Designing a nanobody against a recombinase domain-containing protein

A site that mixes greasy side chains, charges and exposed loop backbone poses a chemical problem: a binder must cover the nonpolar surface without burying polar groups that have no partner. Here that site lies on a recombinase domain-containing protein from Gammaproteobacteria, possibly a single domain of it. All structures and binding outcomes below are computational estimates, and none has been measured.

Target sequence: MTRTEHQQHRQHVLNLVYPLVKAGWKIPSYQKAVNYLNAKEIRTARGNPWTRKRLFRFLQNAGYSGLWGLKQLDIAPEIASK

Starting nanobody: QVQLVESGGGSVQAGGSLRLSCAASGTRGKIIFMGWFRQAPGKEREGVAALDHVLGVAYYADSVKGRFTVSLDNAKNTVYLQMNSLKPEDTALYYCAAYVLYEENGRLRAPPPYWGQGTQVTVSA

Co-folded model of the target and the binder:
């Protein structure tokens, strides 16, 4: 996977998770978000199933305070450049 | 811009039924969550029943489970609340709310939810 493909994949994952956290008055649990991604057969960049730890770390590495951090945003997050 | 119009409120005796409607118009994005909140005098607004369009599930407050049913007519952008076995405790101003998602310049936006004007439900003993 090229660097560009990797960043596009990470952005795709954010674009799936962001509507999930914005739909409703409550933040979904990490397990619910993980189940959603895995049921859609969306994998990590390395091709693994999502886990709560992997999703939490992914959001942390993208610069956000978990699912709560995403809930606070009026605009979907972009993957930050290093 | 989204406009929400509630209807179907009224007065009923305990044990009775009412059906609320909320029609959405002016939708430029997609509705991702739509449902009902209520507020009784002196209390905070609480969620009652709603449809989560992302997960494809319905949510209900514990106090209304088994008595209320939320449903959607996608063709009309209208959500309904069927309220059965009504109790005096259900007396409140019922608000429709819609959460929307827009795509703008390749990015998703989720503005604050849109609210209707509210419709009064009064349940007498």
């Amino acid at each position: 996977m090229t660097r560009t493909e990797h960043q596009q994949h990470r952005q795709h994952v954010l674009n799936l998770v962001y509507p999930l956290v914005k739909a409703g008055w409550k933040i979904p649990s990490y397990q619910k978000a993980v189940n959603y991604l895995n049921a859609k057969e969306i994998r990590t960049a390395r091709g693994n199933p999502w886990t709560r730890k992997r999703l939490f770390r992914f959001l942390q590495n993208a610069g956000y305070s978990g699912l709560w951090g995403l809930k606070q945003l009026d605009i979907a997050p972009e993957i930050a450049s290093k | 811009q989204v406009q929400l119009v509630e209807s179907g409120g009224g007065s009923v005796q305990a044990g009775g039924s009412l059906r609320l409607s909320c029609a959405a118009s002016g939708t430029r994005g997609k509705i991702i969550f739509m449902g009902w909140f209520r507020q009784a005098p002196g209390k905070e607004r609480e969620g009652v029943a709603a449809l989560d369009h992302v997960l494809g599930v319905a949510y209900y407050a514990d106090s209304v489970k088994g008595r209320f049913t939320v449903s959607l007519d996608n063709a009309k952008n209208t959500v309904y609340l069927q309220m059965n076995s009504l109790k005096p405790e259900d007396t409140a101003l019922y608000y429709c709310a819609a959460y929307v998602l827009y795509e703008e310049n390749g990015r998703l936006r989720a503005p604050p939810p849109y609210w209707g004007q509210g419709t009064q439900v009064t349940v007498s003993a």

Numbering runs sequentially along each chain rather than following an antibody scheme. The target presents Y18, P19, L20, K22, K32 and Y36 on helices, with loops around W25 and A76. The nanobody meets it with its three binding loops, CDR1, CDR2 and CDR3, and with framework F37. Every mutation is in the binder. Each trial is built on and compared with the running best, initially the starting nanobody.

1. What happens with I32→L in CDR1, plus Y99→K and A110→K in CDR3? Prediction: affinity is much lower. Originally, binder I32 touches target K22 and A23, binder Y99 covers target G24, and binder A110 lies against target Y18 and K22. The variant has no reliable modelled placement. New positive charge near the target's lysine could be responsible, but no mutation is tested alone.

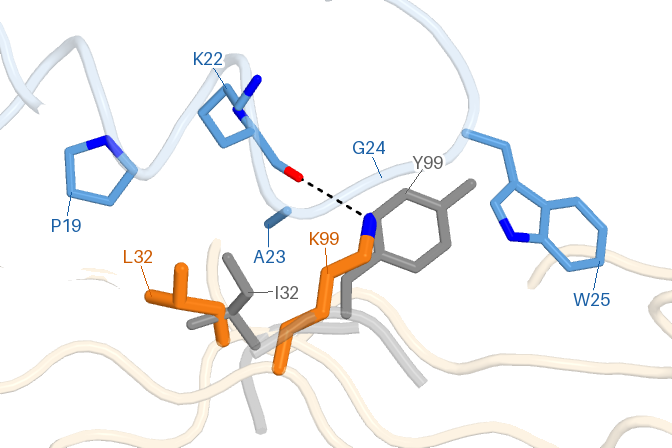
I32→L and Y99→K near target K22, A23 and G24, with old side chains gray, new ones orange and target residues blue. In every panel, a dashed line is a polar contact in that particular model; the text goes by what most predictions agree on, which may be fewer bonds.

2. How does D52→F in CDR2 fare alongside R109→V and A110→L in CDR3? Prediction: the variant is far less likely to bind, by the model. Binder D52 only grazes target A23, binder R109 rests against target I75, and binder A110 makes a backbone hydrogen bond with target D74. After mutation, the docking is uncertain. Leucine may crowd that close backbone approach.

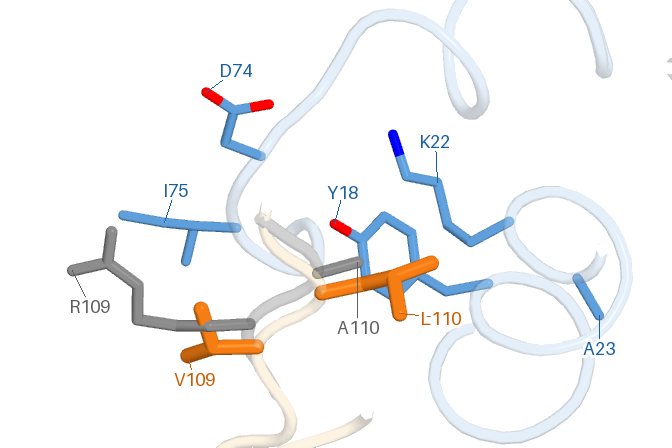
A110→L and R109→V, overlaid on the earlier pose, near target Y18, K22, D74 and I75.

3. What if I32→L comes with E103→F and R107→Y in CDR3? Prediction: affinity decreases sharply, and no dependable complex emerges. Binder E103 has no stable target contact to lose, whereas binder R107 forms a salt bridge with target E78 and a hydrogen bond to the backbone of target A76. Tyrosine cannot supply that charge, which makes it a plausible suspect.

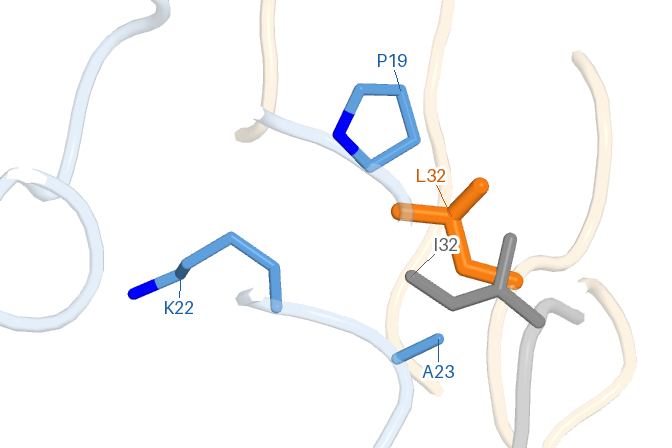
I32→L beside target P19, K22 and A23.

4. What follows from I32→V and F33→Y in CDR1, with L108→F in CDR3? Prediction: the set is expected to hurt greatly. Binder F33 starts against target A23, G24 and W25, and binder L108 against target N15 and Y18. The added hydroxyl or the new ring might not fit, though the variant's position is too uncertain to tell.

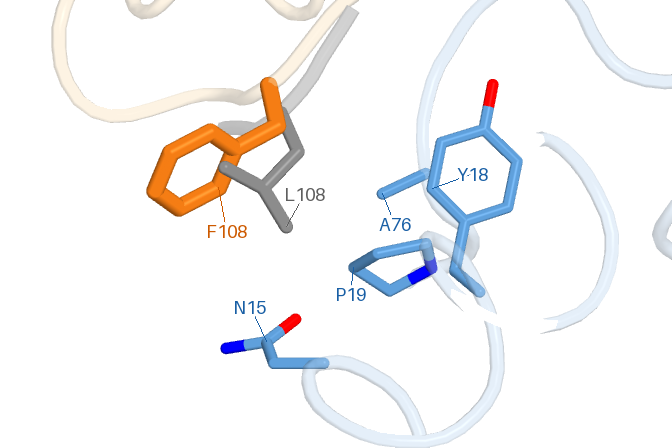
L108→F, overlaid on the earlier pose, near target N15, Y18, P19 and A76.

5. How does the binder respond to V54→R in CDR2, with L101→I and R107→Y in CDR3? Prediction: it binds far more weakly, and the model cannot settle on a placement. Binder V54 occupies a largely nonpolar patch formed by target P19, L20, A23 and Y36, an unpromising home for a long, charged arginine. The salt bridge from binder R107 is removed too, so the blame cannot be assigned.

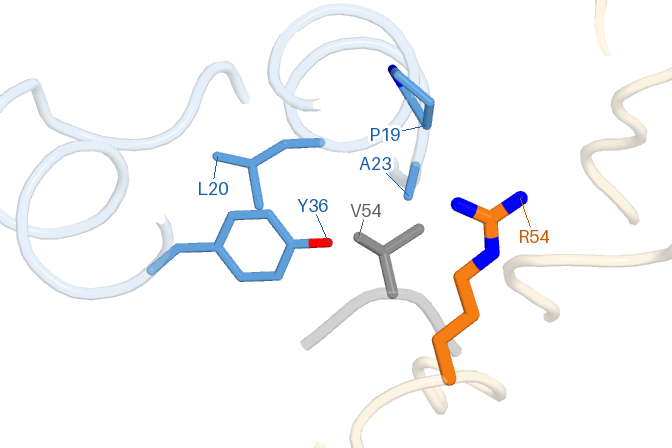
V54→R, overlaid on the earlier pose, among target P19, L20, A23 and Y36.

6. What do F33→W, L108→I and A110→R do together? Prediction: affinity falls steeply, leaving no trustworthy pose. Tryptophan enlarges a ring already touching target A23, G24 and W25, while arginine adds bulk and positive charge where alanine meets target K22. Either could disrupt the fit. The starting nanobody remains the running best.

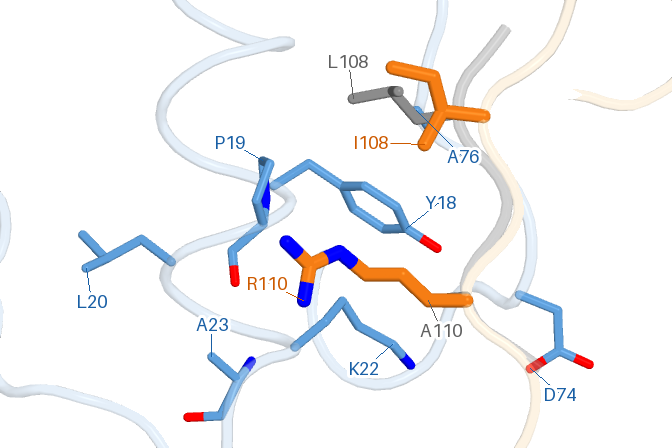
A110→R and L108→I, overlaid on the earlier pose, near target Y18, K22, D74 and A76.

7. What comes of L55→Q in CDR2, with Y99→D and L101→I? Prediction: affinity is lower. Binder Q55 keeps the leucine's contact with target L20 but loses target Y36. Binder D99 hydrogen-bonds to the backbone of target G24 in place of the ring's packing, and binder I101 still meets target Y18 and P19. Binder V54 also leaves target A23. The new polar bond apparently does not repay the lost nonpolar contact.

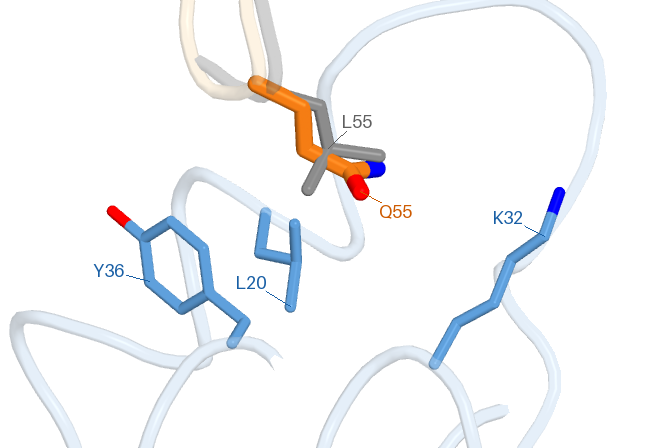
L55→Q near target L20, K32 and Y36.

8. What about D52→N and V57→D in CDR2, with E103→F? Prediction: affinity increases, and this becomes the running best. Binder D57 forms a salt bridge with target K32, which valine could not do. Binder N52 still only brushes target A23, and binder F103 has no lasting contact. Elsewhere, binder Y59 settles against target W25 and K26, while binder L101 loses target Y18. The charge pair is an appealing explanation, but it is not isolated.

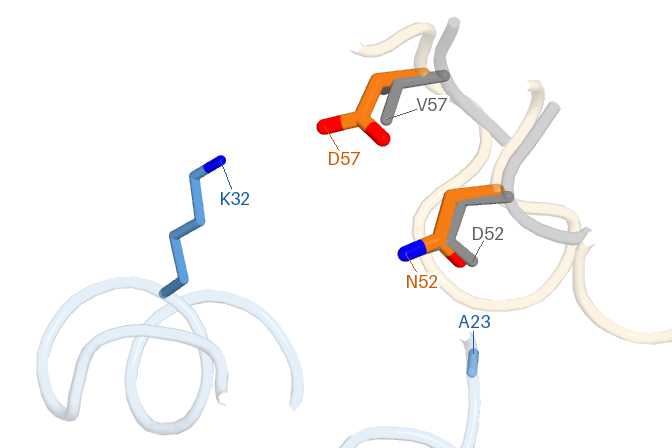
D52→N and V57→D near target A23 and K32.

9. With those mutations carried forward, what do Y99→R, R107→Y and L108→I do in CDR3? Prediction: the variant binds much more weakly. Binder R99 leaves target G24 and brings its positive charge close to target K22. Binder Y107 trades the salt bridge with target E78 for a hydrogen bond and loses target I75 and A76. Binder I108 gains contact with target N15 and Y18, which seemingly cannot offset the poorer electrostatics.

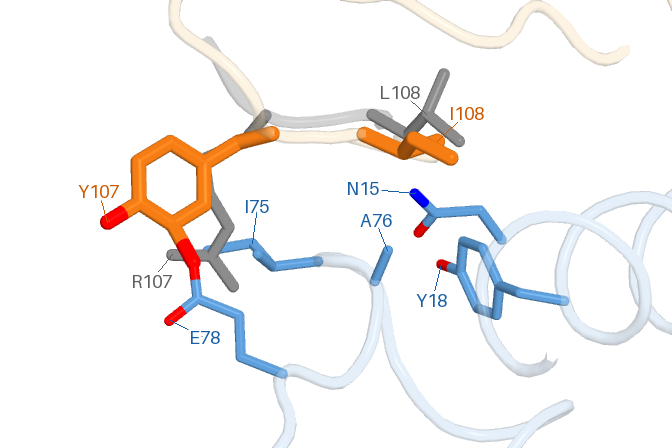
L108→I and R107→Y near target N15, Y18, A76 and E78.

10. How do Y99→P, R107→E and R109→W fare in the same loop? Prediction: binding is far less likely, by the model, which finds no convincing arrangement. Proline removes the ring over target G24 and constrains the backbone. Glutamate puts a like charge where arginine paired with target E78, and tryptophan adds bulk at the contact with target I75. Any of these could contribute.

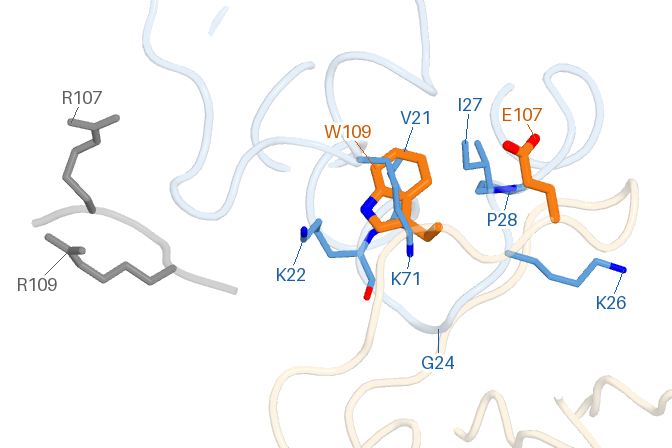
R109→W and R107→E, overlaid on the earlier pose, with target K22, G24, K26 and K71.

11. What does Y99→L do alone? Prediction: affinity is much lower. Leucine gives up the tyrosine's contact with target G24 and only skims target K22, although binder N52 draws closer to target A23. This single mutation shows that the tyrosine matters in the model. Glycine has no side chain, so a flat ring may cover its exposed backbone better than a branched chain can.

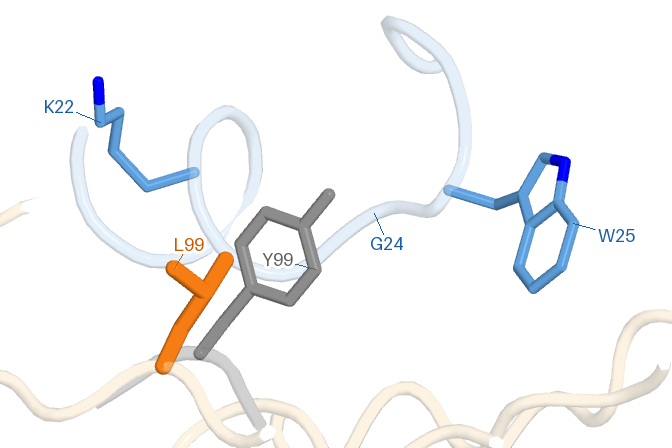
Y99→L near target K22, G24 and W25.

12. What results from F33→L, Y99→W and L101→I? Prediction: the combination is expected to hurt badly. Binder L33 retains target A23 but loses G24 and W25. Binder W99 also leaves target G24 and scarcely reaches target K22, suggesting that not just any aromatic ring will do. Binder I101 adds contact with target Y18, while binder Y59 loses target K26.

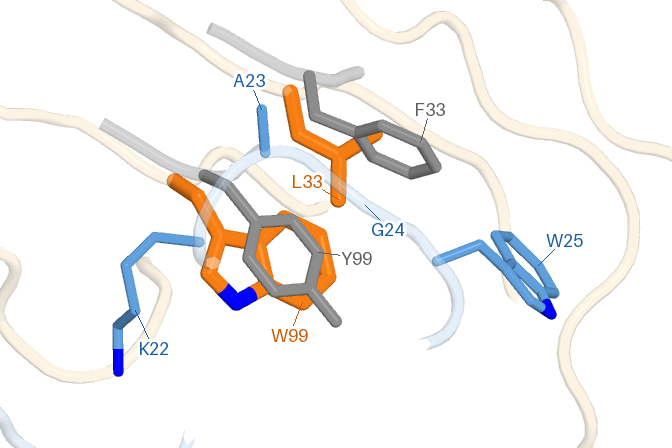
F33→L and Y99→W near target K22, A23, G24 and W25.

13. Where does A58→T in CDR2 lead, combined with Y99→R and L108→I? Prediction: affinity decreases greatly. Binder residue 58 has no persistent target contact before or after. Binder I108 extends to target N15, Y18 and P19, but binder R99 again abandons target G24 and sits near the like-charged K22. Binder R107 is unchanged this time, so the large loss does not require its replacement.

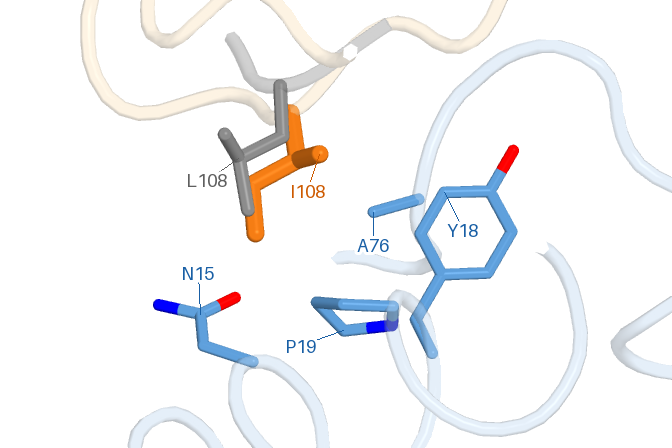
L108→I near target N15, Y18, P19 and A76.

14. What is the effect of L55→I alone? Prediction: affinity is essentially unchanged. Isoleucine keeps the contact with target L20 and exchanges target Y36 for K32. This position seems to accept either shape of nonpolar side chain. The running best keeps its leucine.

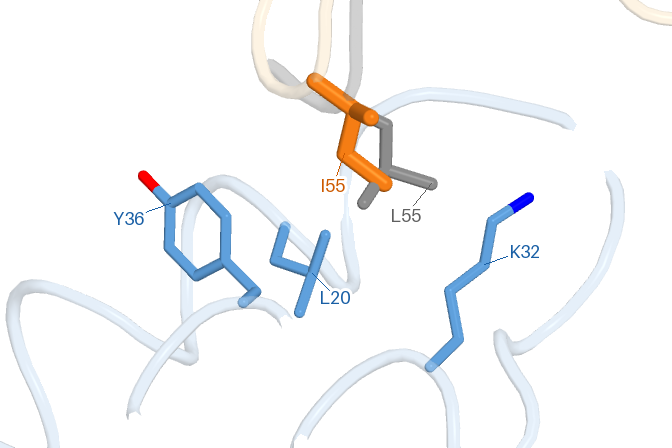
L55→I near target L20, K32 and Y36.

15. What happens with A110→R by itself? Prediction: the binder is far less likely to bind, by the model. Alanine fits against target Y18 and K22 while its backbone bonds with target D74, and arginine alone is enough to leave the docking unresolved. Since leucine and lysine also appear here in much weaker predictions, limited room is a reasonable inference, perhaps compounded by repulsion from target K22.

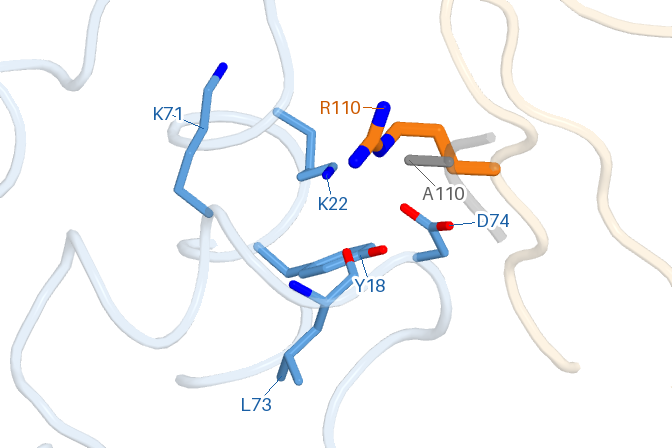
A110→R, overlaid on the earlier pose, near target Y18, K22 and D74.

16. And I32→L by itself? Prediction: affinity is higher, making this the running best. Leucine keeps target K22 and A23 and also reaches P19, perhaps because it branches farther from the backbone. Binder Y99 gains target W25 and binder L101 regains target Y18, although the salt bridge from binder D57 disappears. The same mutation appears in trials 1 and 3, where its companions or the earlier background probably mask its benefit.

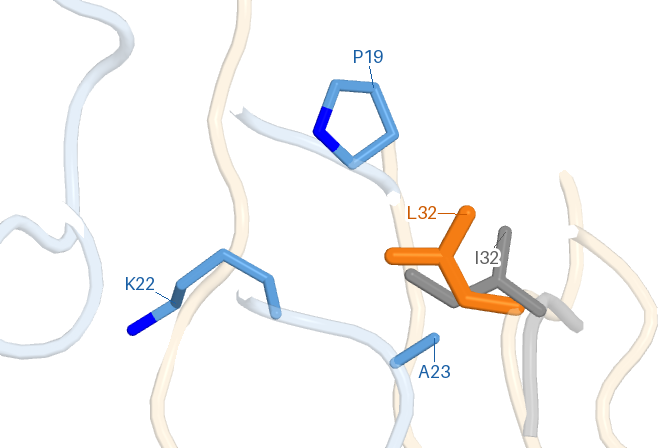
I32→L against target P19, K22 and A23.

17. Building on that, what do F33→A, V54→I and L108→V bring? Prediction: the variant binds more tightly and becomes the running best. Binder A33 keeps only target A23, binder I54 holds target P19, L20 and Y36 but loses A23, and binder V108 preserves the backbone bond with target A76. The salt bridge from binder D57 returns, and binder A110 gains a backbone hydrogen bond to target K22, while binder P112 leaves target D74. Smaller side chains may let the loops settle better, but no mutation can take individual credit.

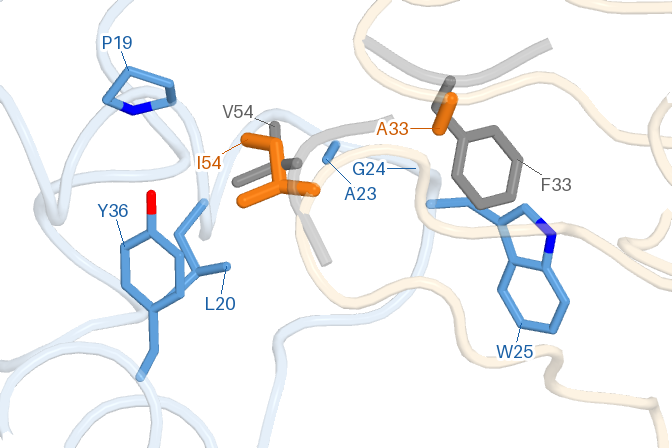
V54→I and F33→A near target P19, L20, A23, W25 and Y36.

18. How do N52→M and Y59→M in CDR2 fare with A110→E? Prediction: affinity drops markedly, with no credible docking. Binder N52 has only glancing contacts, but binder Y59 lies against target W25 and K26 and hydrogen-bonds to their backbone, a role methionine cannot reproduce. Glutamate might seem a match for target K22, yet it could crowd the space that alanine fits.

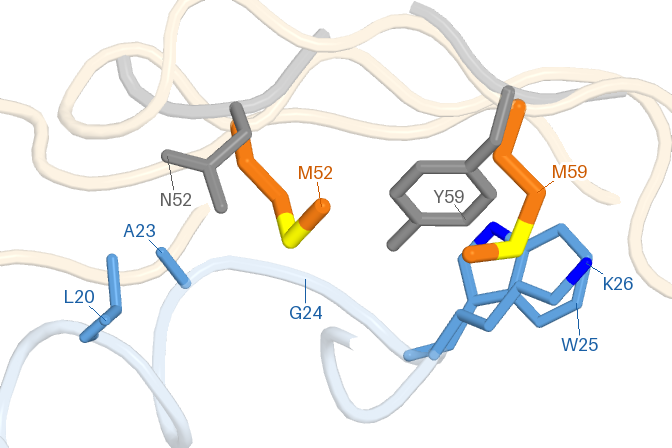
Y59→M and N52→M, overlaid on the earlier pose, near target A23, W25 and K26.

19. What follows from L32→K, N52→L and I54→V? Prediction: affinity is far lower, and the model offers no secure placement. Lysine puts positive charge where binder L32 meets target P19, K22 and A23, so repulsion is plausible. Valine at binder position 54 is tolerated in earlier designs, making it a weaker suspect, while the effect of leucine at 52 is unknown.

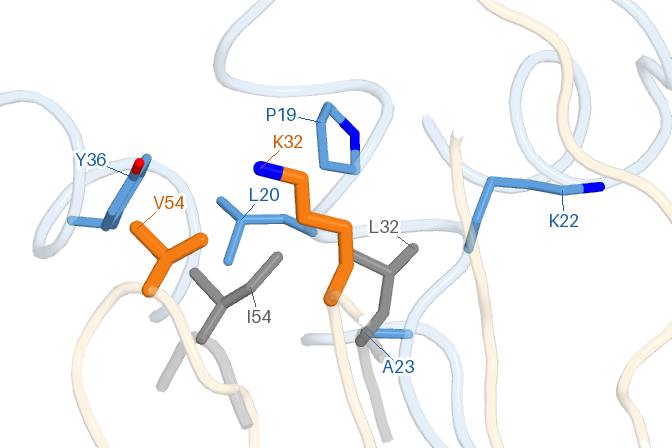
I54→V and L32→K near target P19, L20, K22 and Y36.

The overall best is the design from trial 17, which carries I32→L, F33→A, D52→N, V54→I, V57→D, E103→F and L108→V. Its predicted affinity is much higher than that of the start, and its interface is modelled with confidence.

Final nanobody: QVQLVESGGGSVQAGGSLRLSCAASGTRGKILAMGWFRQAPGKEREGVAALNHILGDAYYADSVKGRFTVSLDNAKNTVYLQMNSLKPEDTALYYCAAYVLYFENGRVRAPPPYWGQGTQVTVSA

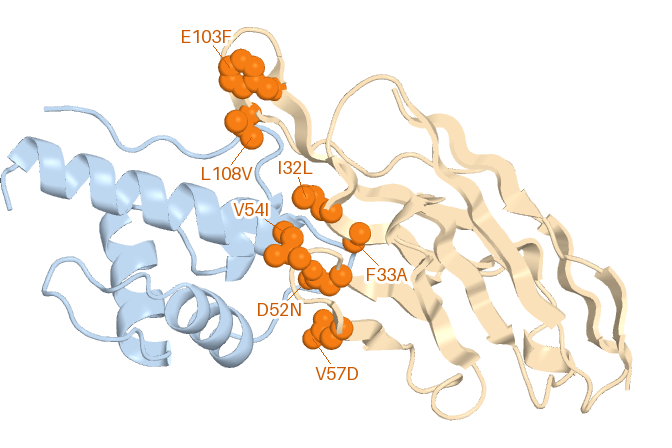
The whole final complex, with the target pale blue, the binder pale orange and side chains that differ from the start as orange spheres.

What does this target want from a binder? The predictions favor aliphatic side chains over the nonpolar patch around target P19, L20 and Y36: leucine at binder position 32, isoleucine or valine at 54, and leucine or isoleucine at 55. The loop from target G24 to K26 is covered by binder F37, Y59 and Y99, with the tyrosine at 99 best supported by a single mutation. Binder D57 offers a negative partner to target K32, although that salt bridge comes and goes.

In CDR3, the predictions favor alanine at 110 and accommodate valine at 108, with their backbones bonded to target D74 and A76. Binder L101 meets target Y18 and P19, and binder R107 and R109 lie against target I75. The early salt bridge to target E78 is absent from the final model. The changes to avoid are enlarging binder residue 110, replacing binder Y99 and, on less direct evidence, placing positive charge beside target K22 or polar side chains on the nonpolar patch.